The target was a SWIM-type domain-containing protein from Chloroflexota.

Target sequence: MKPTNIKQLQAQSRRMQAHRVDRHTLVVQSTSNPQANHIVTVEFDKEDIVQARCTCQWALNRGVACTHVMAALEYLASKKNRTLSFWPTREDAQRQKQRVFYLAGQGKDEDQDNGVWITSRTG

Starting minibinder sequence: NPYEMYAMIIRTIREAALKSPEIALRVIARIKEKYARELSDDERWYLENAFKLYIYELRQRNQ

Folding the sequences together gives this model.
């Protein structure tokens, strides 16, 4: 299930801090409330597909691209001097003419496009 | 509900840690034992990551 307000969630994710705790695991911290901290796990498939899970309630309910996942991915990208943007459709992402990744949904029905699209640019 | 389980486990560990880190470790071990046979893969994922979050938060307080 995709969020309906991707731009607002992306803006919100920029106010969060992420720290890697092991190869696949990050902690995403709220700057104001430690009780709002969450764990994100990230795995990269062989193609341009990213699998991510979060401990937040949205992600529990099969939500994709919560603000915590966005913050974790932005952190990992920043270590490679890359900036991410998030898009609801493949067509929107492809119009950016940048490298494209797919953040997969937890559903098995790929025909319904339950994921979120990511563009990556240098800088 | 796995989120409610996660939230309860985090609260329980934090309450035990206020008493001592040794009590918190025993609580963690008991939770792992109690739920070892009954958890789905999703619930196990949440349980394991609740423990990682607690360890991270403990290290932050000690720095």
């Amino acid at each position: 299930m995709k969020p309906t307000n991707i731009k607002q969630l992306q803006a919100q994710s920029r106010r969060m801090q992420a720290h890697r705790v092991d190869r696949h695991t990050l902690v995403v911290q709220s700057t104001s409330n430690p009780q709002a901290n969450h764990i994100v796990t990230v795995e990269f498939d062989k193609e341009d597909i990213v699998q991510a899970r979060c401990t937040c309630q949205w992600a529990l309910n099969r939500g994709v691209a919560c603000t915590h996942v966005m913050a974790a991915l932005e952190y990992l990208a920043s270590k490679k001097n890359r900036t991410l943007s998030f898009w609801p459709t493949r067509e929107d992402a492809q119009r950016q003419k940048q490298r494209v990744f797919y953040l997969a949904g937890q559903g098995k029905d790929e025909d319904q496009d339950n994921g979120v699209w990511i563009t990556s640019r240098t800088g | 509900n796995p989120y409610e389980m996660y939230a309860m486990i985090i609260r329980t560990i934090r309450e035990a840690a206020l008493k001592s880190p040794e009590i918190a470790l025993r609580v963690i071990a008991r939770i792992k034992e109690k739920y070892a046979r009954e958890l789905s893969d999703d619930e196990r994922w949440y349980l394991e990551n609740a423990f990682k979050l607690y360890i991270y938060e403990l290290r932050q307080r000690n720095q």

All structures and binding outcomes here were computed from modelled interfaces, not measured.

## Mutant 1

On a quick pass, asparagine in place of binder Tyr46 seemed neutral for predicted binding. The tyrosine, on helix 3, had rested against target Thr55 and Leu60, while asparagine reached only Leu60. The binder shifted: its Trp45 traded target Cys54 and Thr55 for Glu43 and Gln51, its Asn49 gained a hydrogen bond to target Thr41, and its Lys52 lost a salt bridge to target Asp22. These changes may have offset one another. The starting design remained the template.

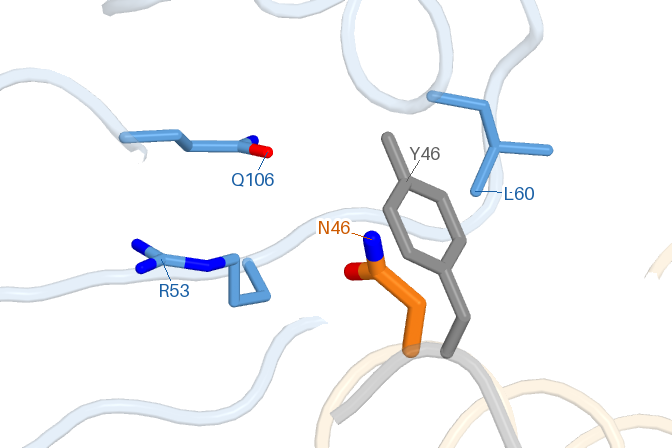
Asparagine (orange) in place of binder Tyr46 (gray, old binder overlaid on the new pose), with target Arg53, Leu60 and Gln106 in blue. In every panel, a dashed line is a polar contact in that particular model; some don't hold up in repeat predictions, and the text doesn't count them.

## Mutant 2

For tryptophan in place of both binder Tyr56 and Leu58, on helix 3, the predicted outcome was a gain of affinity. Trp56 covered target His19, Val21, Val27 and Gln29 as tyrosine had, but without the hydrogen bond to Gln29. Position 58 had no steady target contact either way. A broader ring may suit this partly hydrophobic strand surface, although neither substitution was tested alone. Both entered the template.

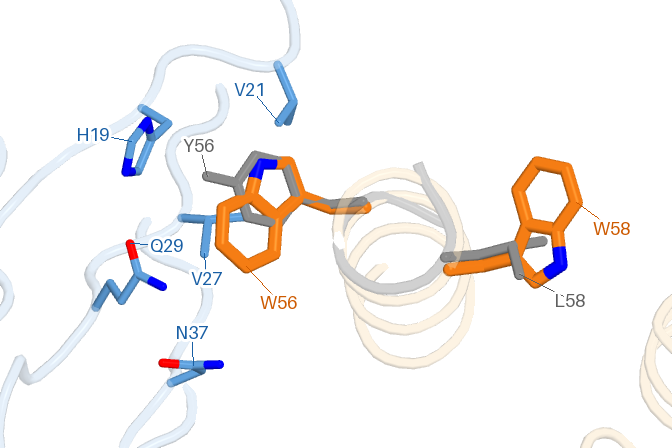
Tryptophan in place of binder Tyr56 and Leu58, with target His19, Val21, Val27 and Gln29.

## Mutant 3

Predicted binding with serine in place of binder Tyr3 was about the same. The helix 1 tyrosine had lain against target Cys56, Gln57 and Leu60, whereas serine only grazed Gln57, Leu60 and Asn61. Binder Tyr6 also lost contact with target Thr55. This packing apparently contributed little, and the template was kept.

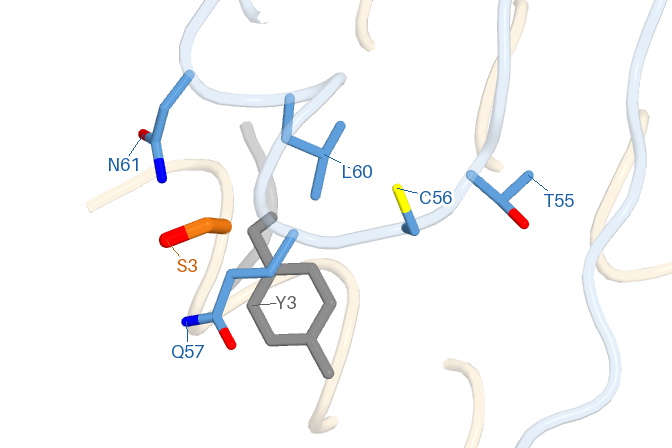
Serine in place of binder Tyr3, with target Cys56, Gln57, Leu60 and Asn61.

## Mutant 4

The mutant with isoleucine in place of binder Asp42 was expected to lose affinity. A salt bridge from helix 3 to target Arg53 became simple packing. Binder Asp41 picked up a bridge to that arginine, binder Tyr3 hydrogen-bonded to target Asn61, and binder Tyr6 left target Thr55. The replacement charge pair seemed not to compensate, so Asp42 stayed.

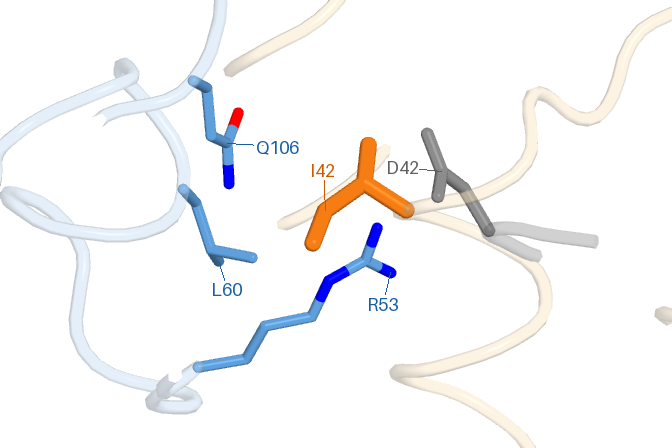
Isoleucine in place of binder Asp42, with target Arg53, Leu60 and Gln106.

## Mutant 5

As a result of proline in place of binder Leu53, much of the predicted affinity was lost. Leucine had nestled against target Val27, Asn37 and Ile39, but the mutant could not be placed reliably. Proline lacks a backbone amide hydrogen and may have distorted helix 3. It was dropped.

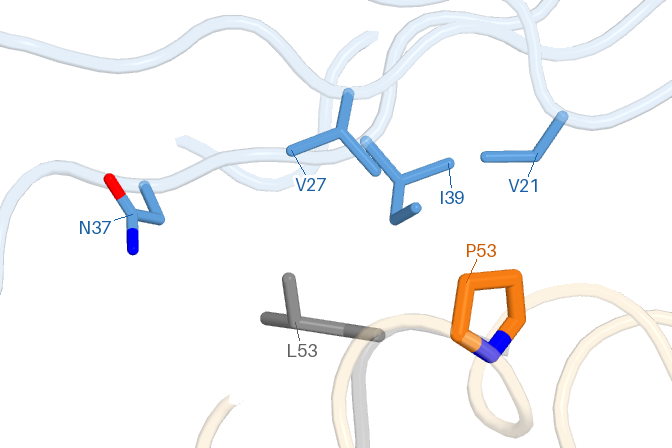
Proline in place of binder Leu53, overlaid on the template's pose, with target Val27, Asn37 and Ile39.

## Mutant 6

Tryptophan in place of binder Leu53 seemed to hurt predicted binding severely. No trustworthy bound arrangement emerged. The indole was probably too bulky for the space leucine filled beside target Val27 and Ile39, and the template was unchanged.

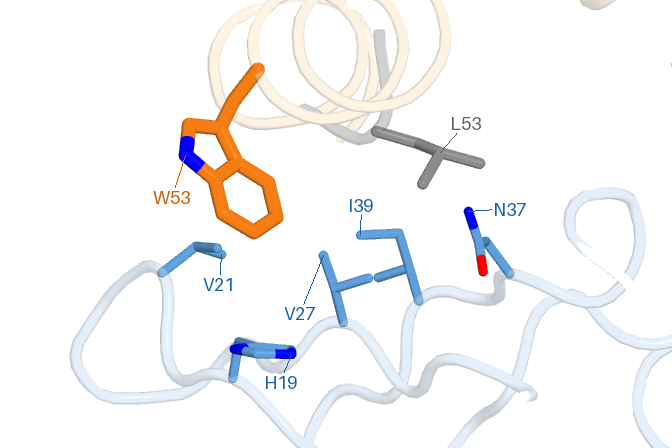
Tryptophan in place of binder Leu53, overlaid on the template's pose, with target Val21, Val27, Asn37 and Ile39.

## Mutant 7

For phenylalanine in place of binder Tyr6 and aspartate in place of binder Leu53, the prediction was a large loss of affinity. Tyr6, on helix 1, had touched target Thr55 and Leu60; the mutant's placement was too uncertain to assign contacts. Burying a charge against target Val27 and Ile39 was a plausible cause, but the two effects could not be separated. Neither substitution was kept.

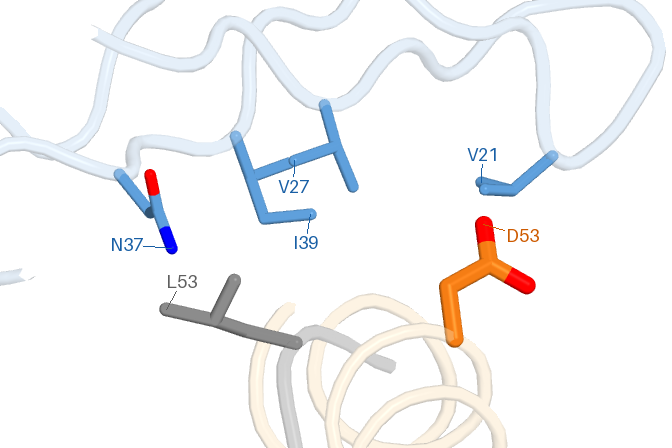
Aspartate in place of binder Leu53, overlaid on the template's pose, with target Val27, Asn37 and Ile39.

## Mutant 8

Modelled binding with isoleucine in place of binder Asn49 was weaker. This helix 3 position kept target Ile39 and added Thr55. Binder Lys52 settled against target Thr25, while binder Tyr3 lost target Gln57. The contacts did not clearly explain the decline, and Asn49 was retained.

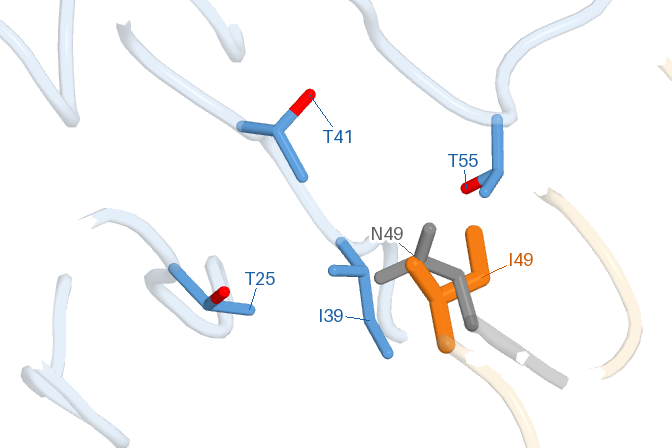
Isoleucine in place of binder Asn49, with target Thr25, Ile39, Thr41 and Thr55.

## Mutant 9

The mutant carrying aspartate in place of binder Glu57 was predicted to lose affinity. Glutamate had hydrogen-bonded from helix 3 to target loop residue Asn37, which aspartate only brushed. Binder Tyr3 also parted from target Gln57. With the charge unchanged, shorter reach was the likely cause. Glu57 stayed.

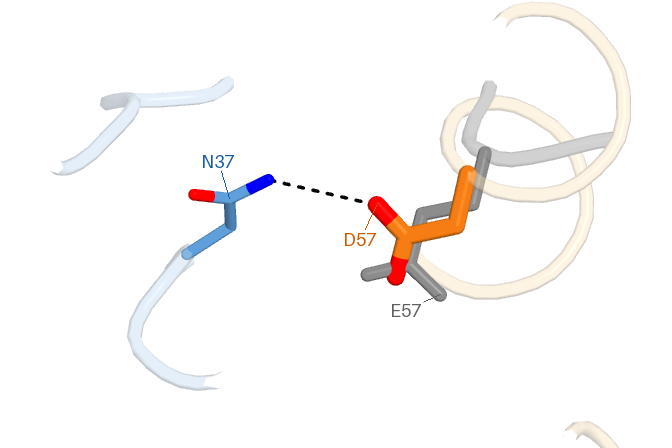
Aspartate in place of binder Glu57, with target Asn37.

## Mutant 10

With tyrosine in place of binder Leu53, computed affinity fell sharply. Leucine's fit against target Val27, Asn37 and Ile39 gave way to an uncertain complex. As with tryptophan, the ring may have been too large. The template kept leucine.

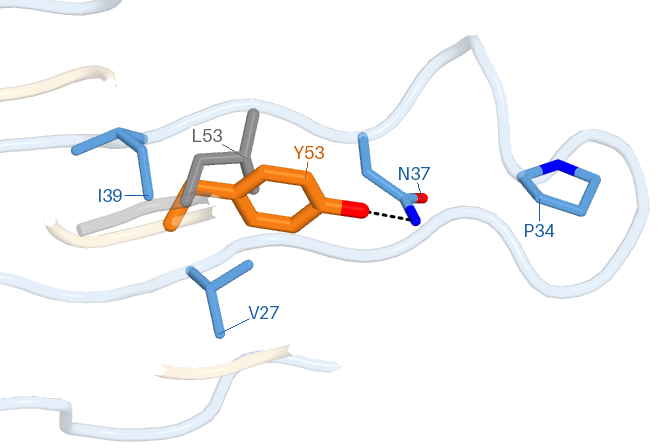
Tyrosine in place of binder Leu53, with target Val27, Pro34, Asn37 and Ile39.

## Mutant 11

Glutamate in place of binder Leu18 looked neutral for predicted binding. Neither side chain made lasting target contact from this helix 1 position, which may explain why the charge was tolerated. Binder Tyr6 lost target Thr55 at no evident cost. The substitution was not carried forward.

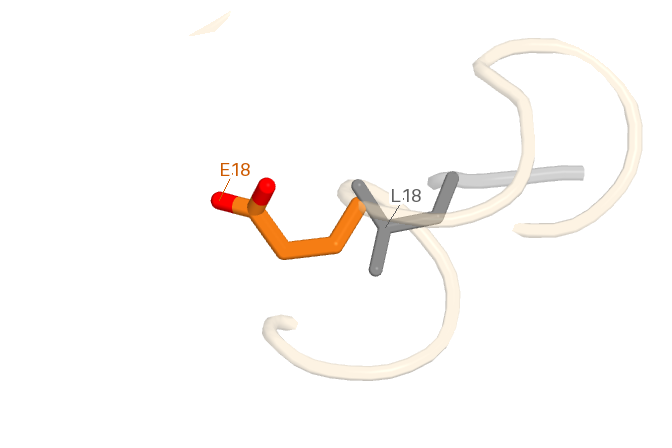
Glutamate in place of binder Leu18, with no target residue near enough to draw.

## Mutant 12

For methionine in place of binder Ala50, the predicted outcome was higher affinity. Alanine had made no steady target contact, but methionine reached from helix 3 to target Thr55, while binder Tyr6 let go of that residue. The long, flexible nonpolar chain probably filled unused space beside the target loop. Met50 joined the template.

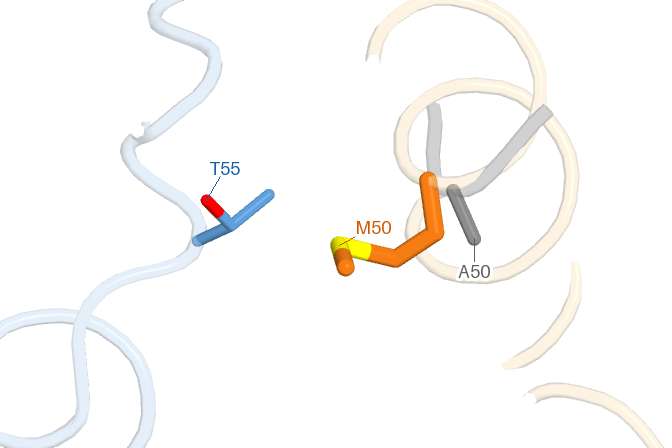
Methionine in place of binder Ala50, with target Thr55.

## Mutant 13

Predicted binding with lysine in place of binder Ile28 was much stronger. This helix 2 position had no persistent target contact before or after, so contacts offered no explanation. An effect on the binder's own fold or surface charge was possible. Lys28 was carried forward.

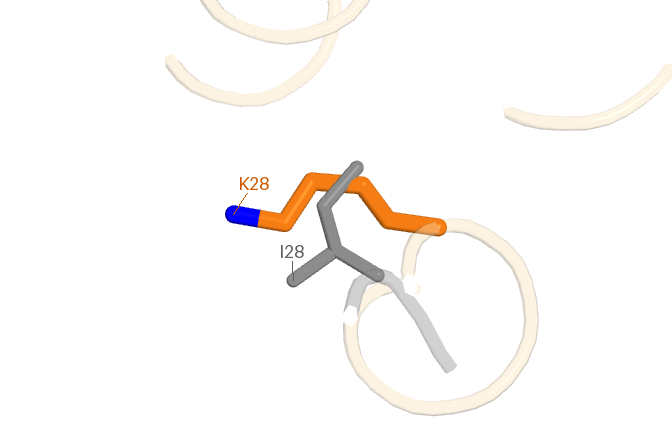
Lysine in place of binder Ile28, with no target residue near enough to draw.

## Mutant 14

On the updated template, the mutant with tyrosine in place of binder Leu53 was expected to lose much of its affinity. This time the ring did sit against target Val27, Asn37 and Ile39, but binder Glu57 lost its hydrogen bond to target Asn37. Accommodating the larger side chain may have disturbed that neighbouring interaction. Leucine stayed.

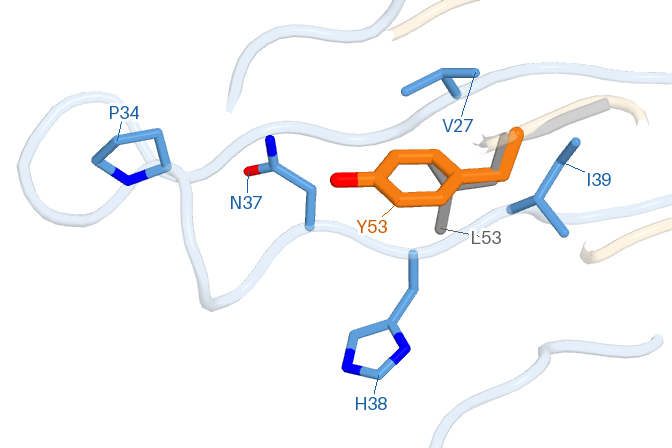
Tyrosine in place of binder Leu53, with target Val27, Asn37, His38 and Ile39.

## Mutant 15

As a result of aspartate in place of binder Ile10, predicted affinity rose. Neither residue engaged the target steadily from this helix 1 position, leaving the gain unexplained by contacts. Asp10 entered the template.

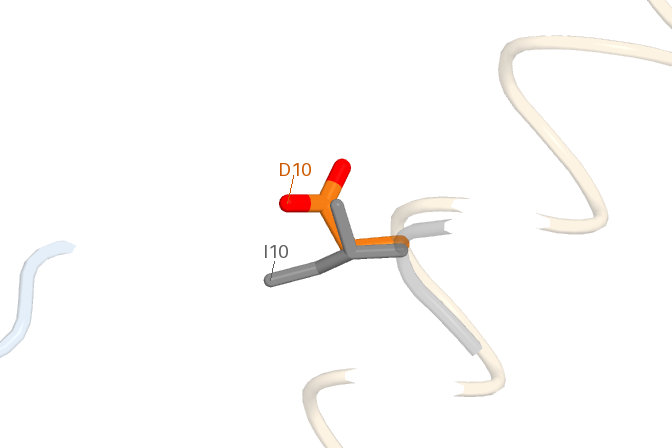
Aspartate in place of binder Ile10, with no target residue near enough to draw.

## Mutant 16

Asparagine in place of binder Leu53 seemed to hurt predicted binding. It kept contact with target Ile39 but lost Val27 and Asn37. Although close to leucine in size, the polar amide probably matched this largely hydrophobic patch less well. It was not kept.

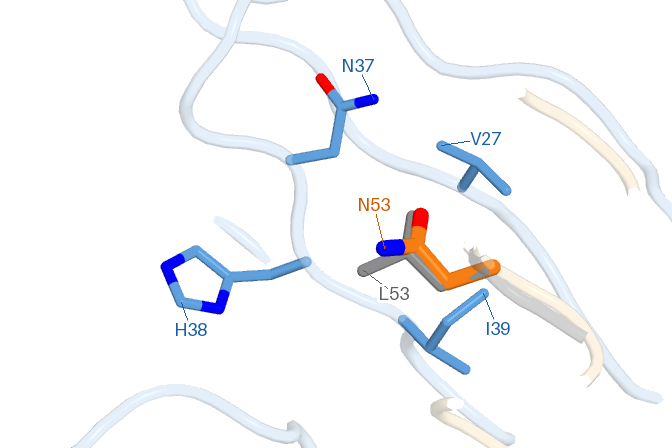
Asparagine in place of binder Leu53, with target Val27, Asn37, His38 and Ile39.

## Final design and target preferences

Mutant 15 ranked best overall, with far stronger predicted binding than the start. It carried Asp10, Lys28, Met50, Trp56 and Trp58.

Final sequence: NPYEMYAMIDRTIREAALKSPEIALRVKARIKEKYARELSDDERWYLENMFKLYIWEWRQRNQ

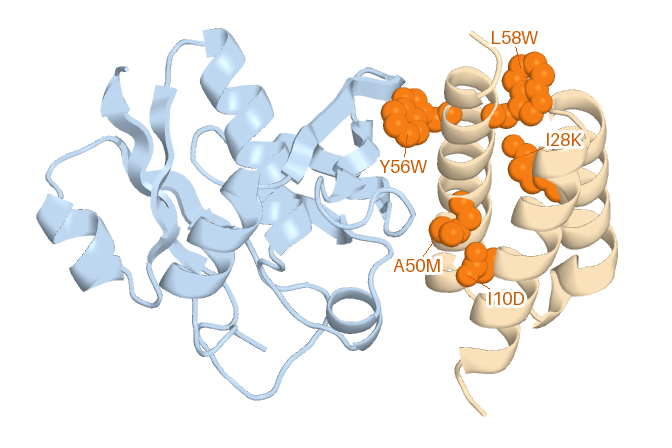
The final complex, with the target pale blue, the binder pale orange and side chains that differ from the start as orange spheres.

The confidently modelled interface rested mainly on binder helix 3. At position 53, the predictions favored a medium-sized aliphatic side chain against target Val27, Asn37 and Ile39. Nearby, they favored glutamate at 57 to reach target Asn37, asparagine over isoleucine at 49, methionine at 50 against target Thr55, and aspartate at 42 to pair with target Arg53. Tryptophan at 56 covered target His19, Val21, Val27 and Gln29, though its benefit was seen only together with binder Trp58.

Binder Trp45 hydrogen-bonded to target Thr41 and lay across Arg53 to Thr55, while binder Lys52 engaged target Asp22 and Thr25; neither was varied. Binder Tyr3 and Tyr46 touched the target but tolerated smaller polar residues. Away from the contacts, the predictions preferred aspartate at binder position 10 and lysine at 28 to isoleucine.

The predictions argued against removing the binder's charge at 42, shortening its acid at 57, or making 53 polar, and most strongly against proline or a bulky aromatic ring at 53.